# Antibody changes against a group-specific protein from Bacillales

The target is a group-specific protein from Bacillales.

Target sequence: MFDIKIDERKIEELFLKELRKRLDQIEQRKTFWDMKELCKQTSMSENTIKEKFFYDERFPKYKIGGKWYFPVLEAESFLLMWIKEQ

Starting antibody Fv, with heavy (HC) and light (LC) chains each numbered sequentially: VH: QVQLVQSGAEVRKPGASVTVSCKTSGYTSTYEFIVWVRQAPGQGLEWMGVIFVIDGGTYFAQKFKGRVTLTRDTSTSTVFMELSSLRSDDTAIYYCARSEIVKVGGVPWALDAFWGQGTLVTVSS VL: DIVMTQSPLSLPVTPGEAASISCRSSQSLEEPHVAIALDWYLQKPGQSPQLLIYLVSNRFTGVPHRFSGSGSGTEFTLKISRVEAEDVGVYYCMQSHDDVTFGQGTKVEIK

Predicted complex (target, then binder):
Amino acid sequence: MFDIKIDERKIEELFLKELRKRLDQIEQRKTFWDMKELCKQTSMSENTIKEKFFYDERFPKYKIGGKWYFPVLEAESFLLMWIKEQ
Amino acid sequence: QVQLVQSGAEVRKPGASVTVSCKTSGYTSTYEFIVWVRQAPGQGLEWMGVIFVIDGGTYFAQKFKGRVTLTRDTSTSTVFMELSSLRSDDTAIYYCARSEIVKVGGVPWALDAFWGQGTLVTVSS
Amino acid sequence: DIVMTQSPLSLPVTPGEAASISCRSSQSLEEPHVAIALDWYLQKPGQSPQLLIYLVSNRFTGVPHRFSGSGSGTEFTLKISRVEAEDVGVYYCMQSHDDVTFGQGTKVEIK
């Protein structure tokens, strides 16, 4: 868990840079991540995600076909906001 | 009103493929998910898979992986289900269903709320 | 794979009587802080399935108040407080907690 008091702008900047880098590597951008892709994109385990932010009401998640899916742009916006609050 | 209109009944021999179309009208949500469910004669419902209409992403029940293909043509608001290597036990009514999104506890849920009329596919020698 | 078991499989009813249909899952459908992904469908004779109840207890648009759902864990119930002739058909529970599976169906008919 980060203590983000003084360094929150730096952490946000690094996170955004990494997200943009990954998005630029995708020629055809996916609209949804599944859980496996969310883990890959955040470099977190599923357990860590569920501990940290998965159950936050603001975290955009859809249950489809018995699996969790995350709209990419909304999830990125949430993660940016969420990291600032930590 | 959301309507789903499916293509007509099909007869095929074992080993062939079949394609069923599902045309949607009446927009109800930002994201569109089309589910396929089949029902063998006198039997219950069996979930086959889903297509994310916006980007063509798919997810299939394990039983159908490798035999079912879902595609879409966004210009005609039509999705297609192809089932290959047909067997006699694939004889069934095939339904498409379109999601409606509802929020419960702040979470959007995709409900299979709007169903096509069904398409009978008969596989016989 | 989550197996959904309905009881009874056949339910003859007299109009005006209550009816109760049970659905049991082979494992818990609960997830912390998340609604339970258990839905009920009715398939009237010669028709496509129609959604009745979603997420255990929520009536879908246009569904009469005589239909109610309840349950948690592995045990779920659909109740019809006063059965009408138009309620005949096959009722299915469906879980979408992990993949999607239907119960085998409960046929409700007028006796």

Every structure and binding outcome here comes from prediction rather than measurement.

## HC Y59D

HC Tyr59, in CDR-H2, rests against target Lys67. Were the binder to take on Y59D, predicted binding would stay about the same.

Aspartate forms a salt bridge with target Lys67 and a hydrogen bond to Tyr69, but LC Asp98 and Asp99 lose their bridges to that lysine. Gains and losses may cancel. The starting design remains the template, the best design so far.

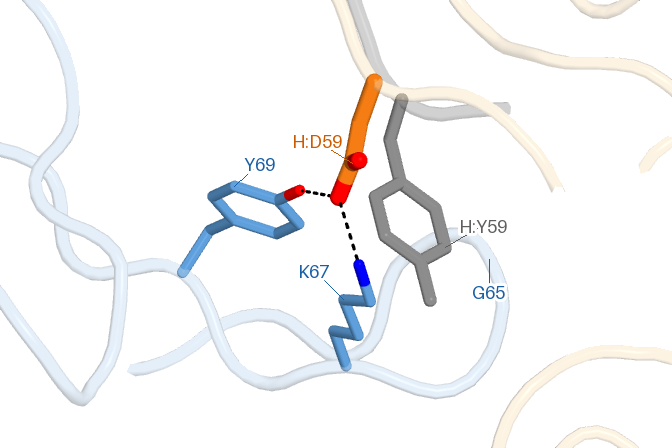
HC Y59D beside target Gly65, Lys67 and Tyr69, with the old side chain gray, the new one orange and target residues blue. The close-ups each come from a single predicted structure, whose polar contacts are dashed; the text follows the consensus of the predictions, so the two can differ.

## HC F52M

HC Phe52, in CDR-H2, contacts target Phe32, Ile64 and Tyr69. I'd call F52M neutral for predicted binding, and the template stands.

Methionine keeps only the Tyr69 contact. Elsewhere, CDR-H3 loses some packing but gains backbone hydrogen bonds with target Lys63, which may compensate.

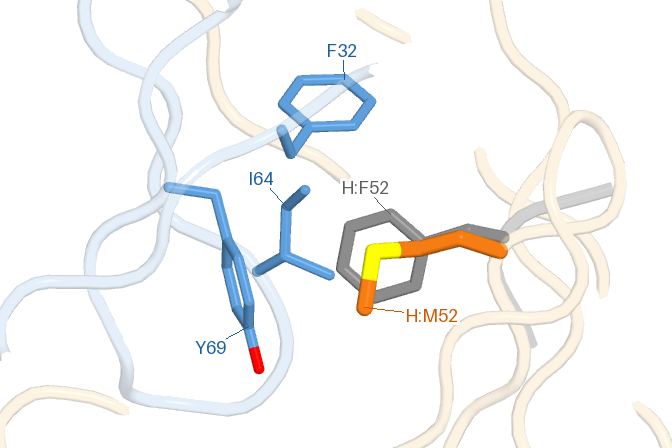
HC F52M with target Phe32, Ile64 and Tyr69.

## HC D55H

HC Asp55, in CDR-H2, lies against target Thr31 and hydrogen-bonds to its backbone and side chain. The candidate containing D55H is predicted to bind far more loosely and is dropped.

Histidine still touches target Thr31, but the hydrogen bonds disappear, as does the contact from HC Ile54. A compact carboxylate probably suits these donors better than a bulkier ring.

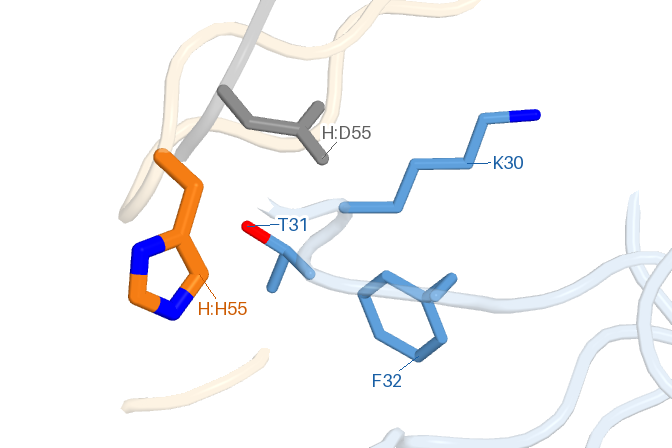
HC D55H with target Lys30, Thr31 and Phe32.

## HC F52Y

This change adds a hydroxyl to HC Phe52, whose ring meets target Phe32, Ile64 and Tyr69. The computed binding verdict on F52Y: worsened, so phenylalanine stays.

Tyrosine touches target Thr31 and Phe32, leaving Ile64 and Tyr69, while HC Ile54 loses its Thr31 contact. Since methionine is tolerated, the likely trouble is the polar hydroxyl or separation from Tyr69.

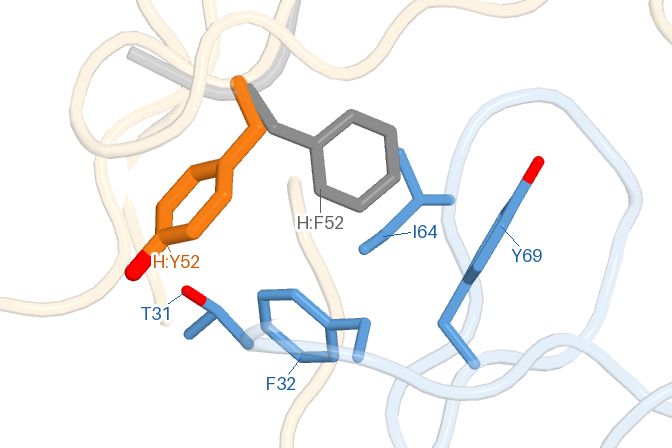
HC F52Y with target Thr31, Phe32, Ile64 and Tyr69.

## HC I101L

HC Ile101, in CDR-H3, leans on target Tyr62. Were the binder to adopt I101L, the expected result would be improved binding, so this candidate becomes the template.

Leucine keeps that contact. HC Pro108 and Ala110 gain backbone hydrogen bonds with target Lys63, and HC Ala110 meets target Ile64, although HC Val50 and Asp55 lose packing. Moving the side-chain branch outward may let the loop settle against the target's strand.

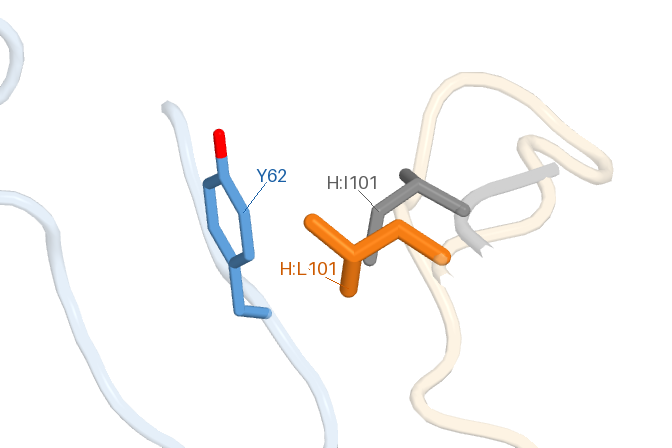
HC I101L with target Tyr62.

## HC G105R

HC Gly105, in CDR-H3, makes no lasting contact with the target. I'd call G105R neutral for modelled binding, and it is not kept.

Arginine finds no stable partner either, which probably explains why its size and charge matter little.

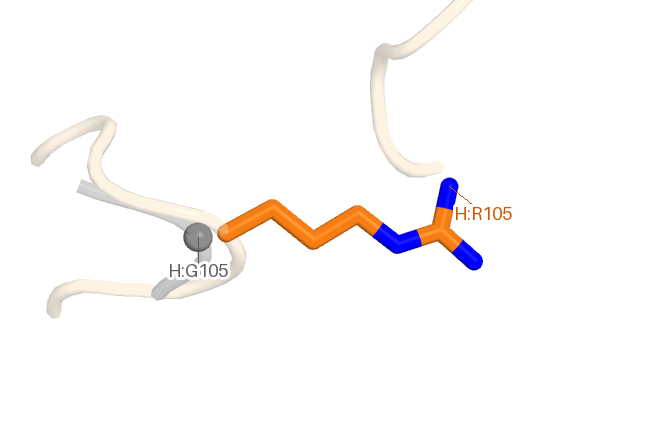
HC G105R, with no target residue near enough to be drawn.

## HC F52Y on the Leu101 template

In this template, HC Phe52 still touches target Phe32, Ile64 and Tyr69. The sequence containing F52Y is predicted to bind far more loosely and is set aside.

Tyrosine again trades target Ile64 and Tyr69 for Thr31. The repetition suggests that the hydroxyl keeps the ring from its hydrophobic seat.

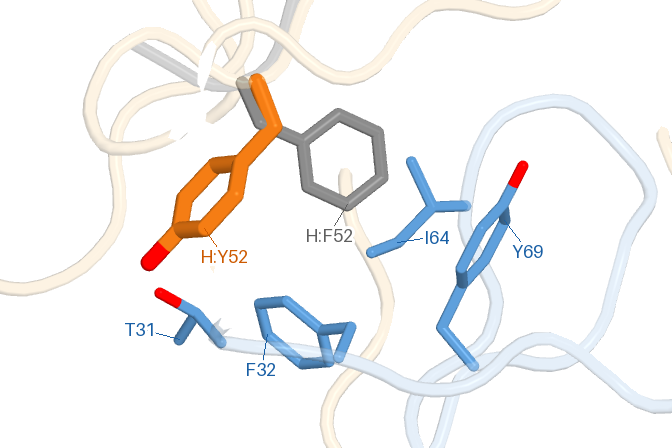
HC F52Y with target Thr31, Phe32, Ile64 and Tyr69.

## HC Y59I

This change puts a branched aliphatic group in place of HC Tyr59, which adjoins target Lys67. The predicted binding verdict on Y59I: worsened, and the template keeps tyrosine.

Isoleucine contacts target Ile64 and Tyr69 instead, and LC Asp98 loses its bridge to target Lys67. Tyrosine and aspartate both engage that lysine directly, so losing it may cost more than the new hydrophobic contacts repay.

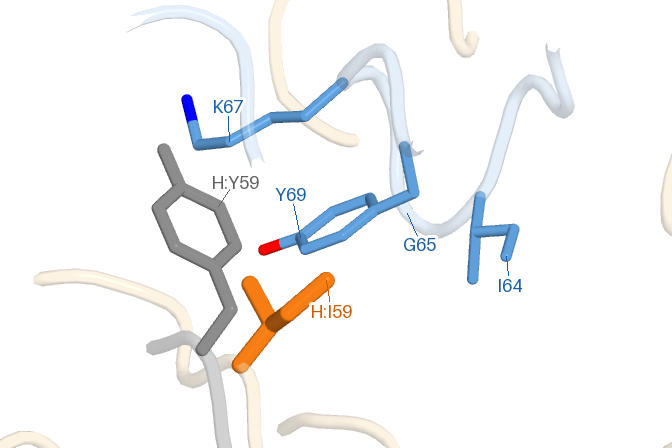
HC Y59I with target Ile64, Gly65, Lys67 and Tyr69.

## HC Y31F

HC Tyr31, in CDR-H1, touches target Thr31, Phe32 and Tyr62. Were the binder to take on Y31F, computed binding would hardly change, so the template stands.

Phenylalanine preserves these contacts, suggesting that the ring does the work and the hydroxyl is dispensable.

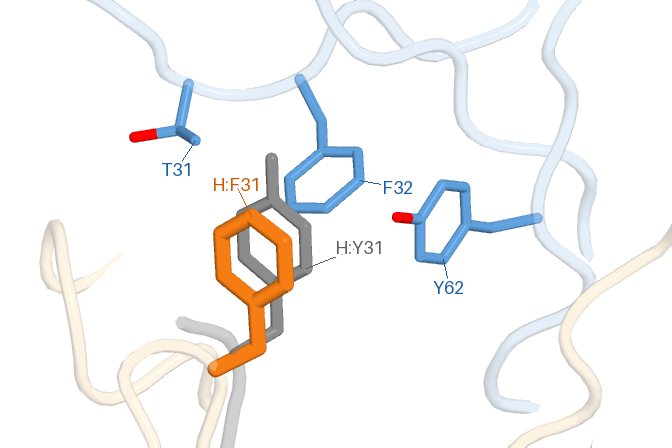
HC Y31F with target Thr31, Phe32 and Tyr62, the old binder overlaid on the new pose.

## HC P108N

HC Pro108, in CDR-H3, rests on target Tyr62 and shares a backbone hydrogen bond with Lys63. I'd call P108N a winner for predicted binding, and it joins I101L in the template.

Asparagine keeps both interactions and bonds to the backbone of target Lys61 through its own backbone and side chain. The HC Gly106 backbone also bonds to that lysine, and HC Val50 regains target Ile64. Proline lacks a backbone NH, so supplying one, along with a side-chain amide, plausibly extends the pairing along the strand.

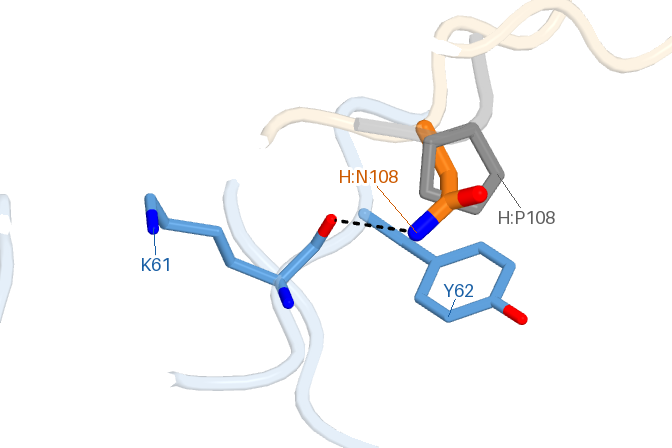
HC P108N with target Lys61 and Tyr62.

## LC H33L

LC His33, in CDR-L1, sits against target Tyr55. The candidate containing H33L is expected to bind about as tightly as the template and is not adopted.

Leucine touches the same tyrosine, so this contact apparently needs no imidazole.

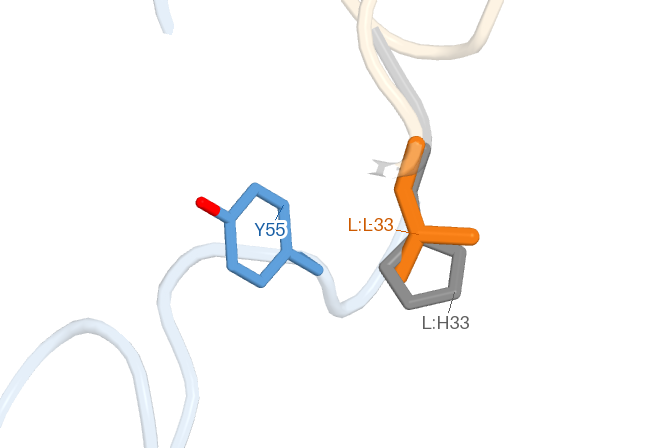
LC H33L with target Tyr55.

## LC H97K

LC His97, in CDR-L3, hydrogen-bonds to target Lys63 through its backbone. The modelled binding verdict on H97K: steady, and histidine stays.

Lysine preserves the bond, while HC Val50 loses contact with target Ile64. A main-chain interaction probably leaves latitude in the choice of side chain.

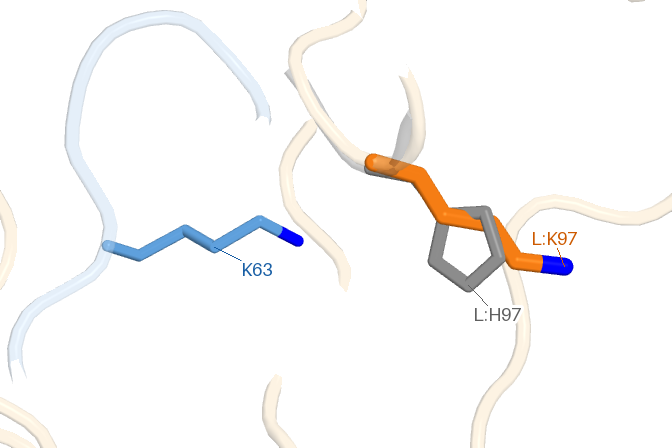
LC H97K with target Lys63.

## HC A110S

HC Ala110, in CDR-H3, pairs with the backbone of target Lys63 and touches Ile64. Were the binder to carry A110S, predicted binding would be much the same, so alanine remains.

Serine retains both contacts, and its hydroxyl seems to fit without finding a target partner.

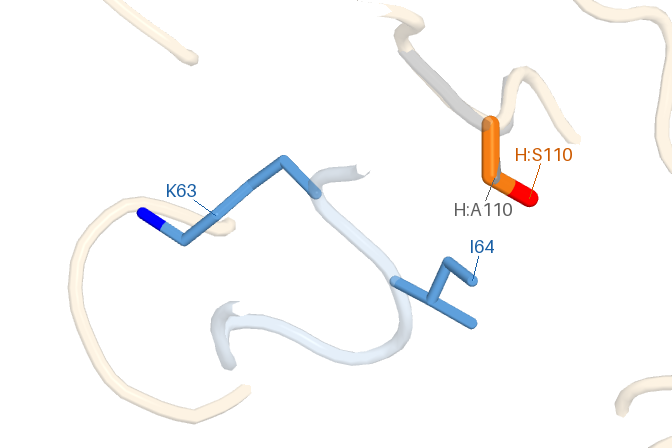
HC A110S with target Lys63 and Ile64.

## LC D99T

LC Asp99, in CDR-L3, shares a backbone hydrogen bond with target Gly66 and a salt bridge with Lys67. I'd call D99T neutral for computed binding, leaving the template unchanged.

Threonine keeps the backbone bond but not the bridge. LC Asp98 also loses its bridge, and LC Ser96 its bond to target Lys63. These polar links may contribute little beyond the cost of shedding water.

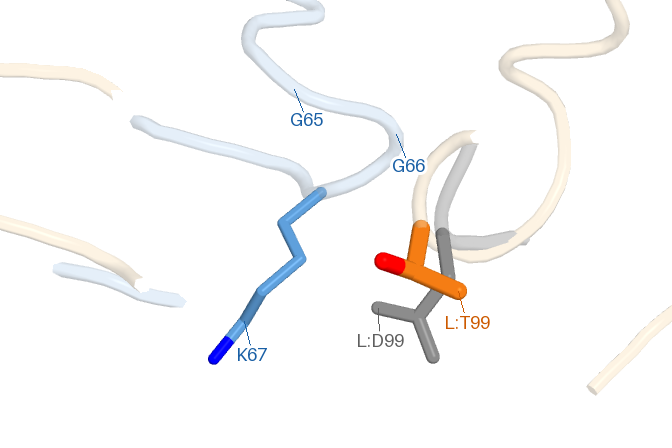
LC D99T with target Gly65, Gly66 and Lys67.

## HC G56I

HC Gly56, in CDR-H2, only grazes target Lys30. The sequence containing G56I is predicted to bind with similar tightness and is not carried forward.

Isoleucine makes no persistent target contact, so its added hydrophobic surface apparently goes unused.

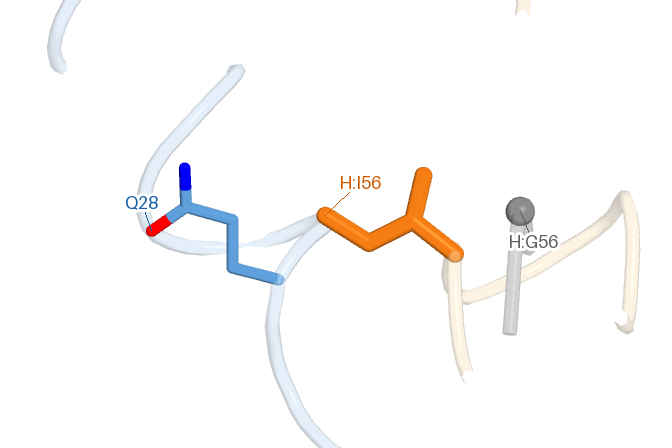
HC G56I with target Gln28.

## LC D99I

This change makes LC Asp99, the partner of target Gly66 and Lys67, nonpolar. The predicted binding verdict on D99I: steady, and aspartate stays.

Isoleucine merely brushes target Gly65 and Gly66. The backbone bond and both LC bridges to target Lys67 are gone, and the contacts do not explain why this is tolerated.

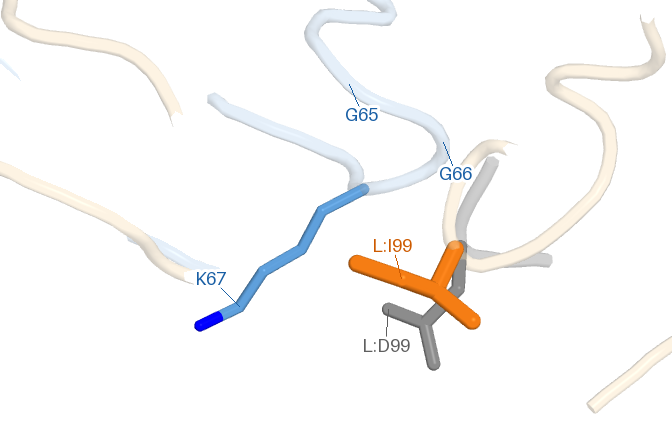
LC D99I with target Gly65, Gly66 and Lys67.

## The resulting design

The best design carries HC I101L + P108N. It is predicted to bind far better than the starting antibody, and its interface is modelled with confidence.

Final sequence: VH: QVQLVQSGAEVRKPGASVTVSCKTSGYTSTYEFIVWVRQAPGQGLEWMGVIFVIDGGTYFAQKFKGRVTLTRDTSTSTVFMELSSLRSDDTAIYYCARSELVKVGGVNWALDAFWGQGTLVTVSS VL: DIVMTQSPLSLPVTPGEAASISCRSSQSLEEPHVAIALDWYLQKPGQSPQLLIYLVSNRFTGVPHRFSGSGSGTEFTLKISRVEAEDVGVYYCMQSHDDVTFGQGTKVEIK

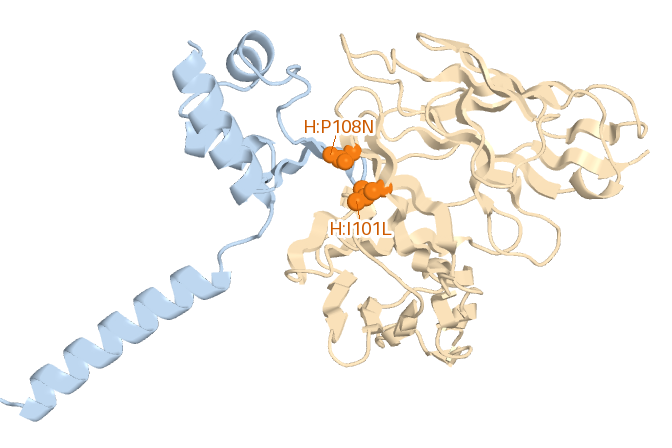
The whole final complex, with the target pale blue, the binder pale orange and the side chains from HC I101L + P108N as orange spheres.

## What this target wants from a binder

The predictions favor a CDR-H3 that pairs with the target strand from Lys61 to Ile64. Leucine suits HC position 101, against target Tyr62. Asparagine at HC 108 supplies hydrogen bonds from both backbone and side chain, and a small residue, alanine or serine, serves at HC 110.

They also favor a nonpolar phenylalanine or methionine at HC 52 that reaches target Tyr69, and aspartate at HC 55 to bond with target Thr31. HC 59 does best with a side chain that engages target Lys67, such as tyrosine or aspartate. Either tyrosine or phenylalanine at HC 31 covers target Phe32 and Tyr62.

The changes tried at HC 56 and 105 and at LC 33, 97 and 99 make little predicted difference, even where salt bridges vanish. The ones to avoid are tyrosine at HC 52, histidine at HC 55 and isoleucine at HC 59.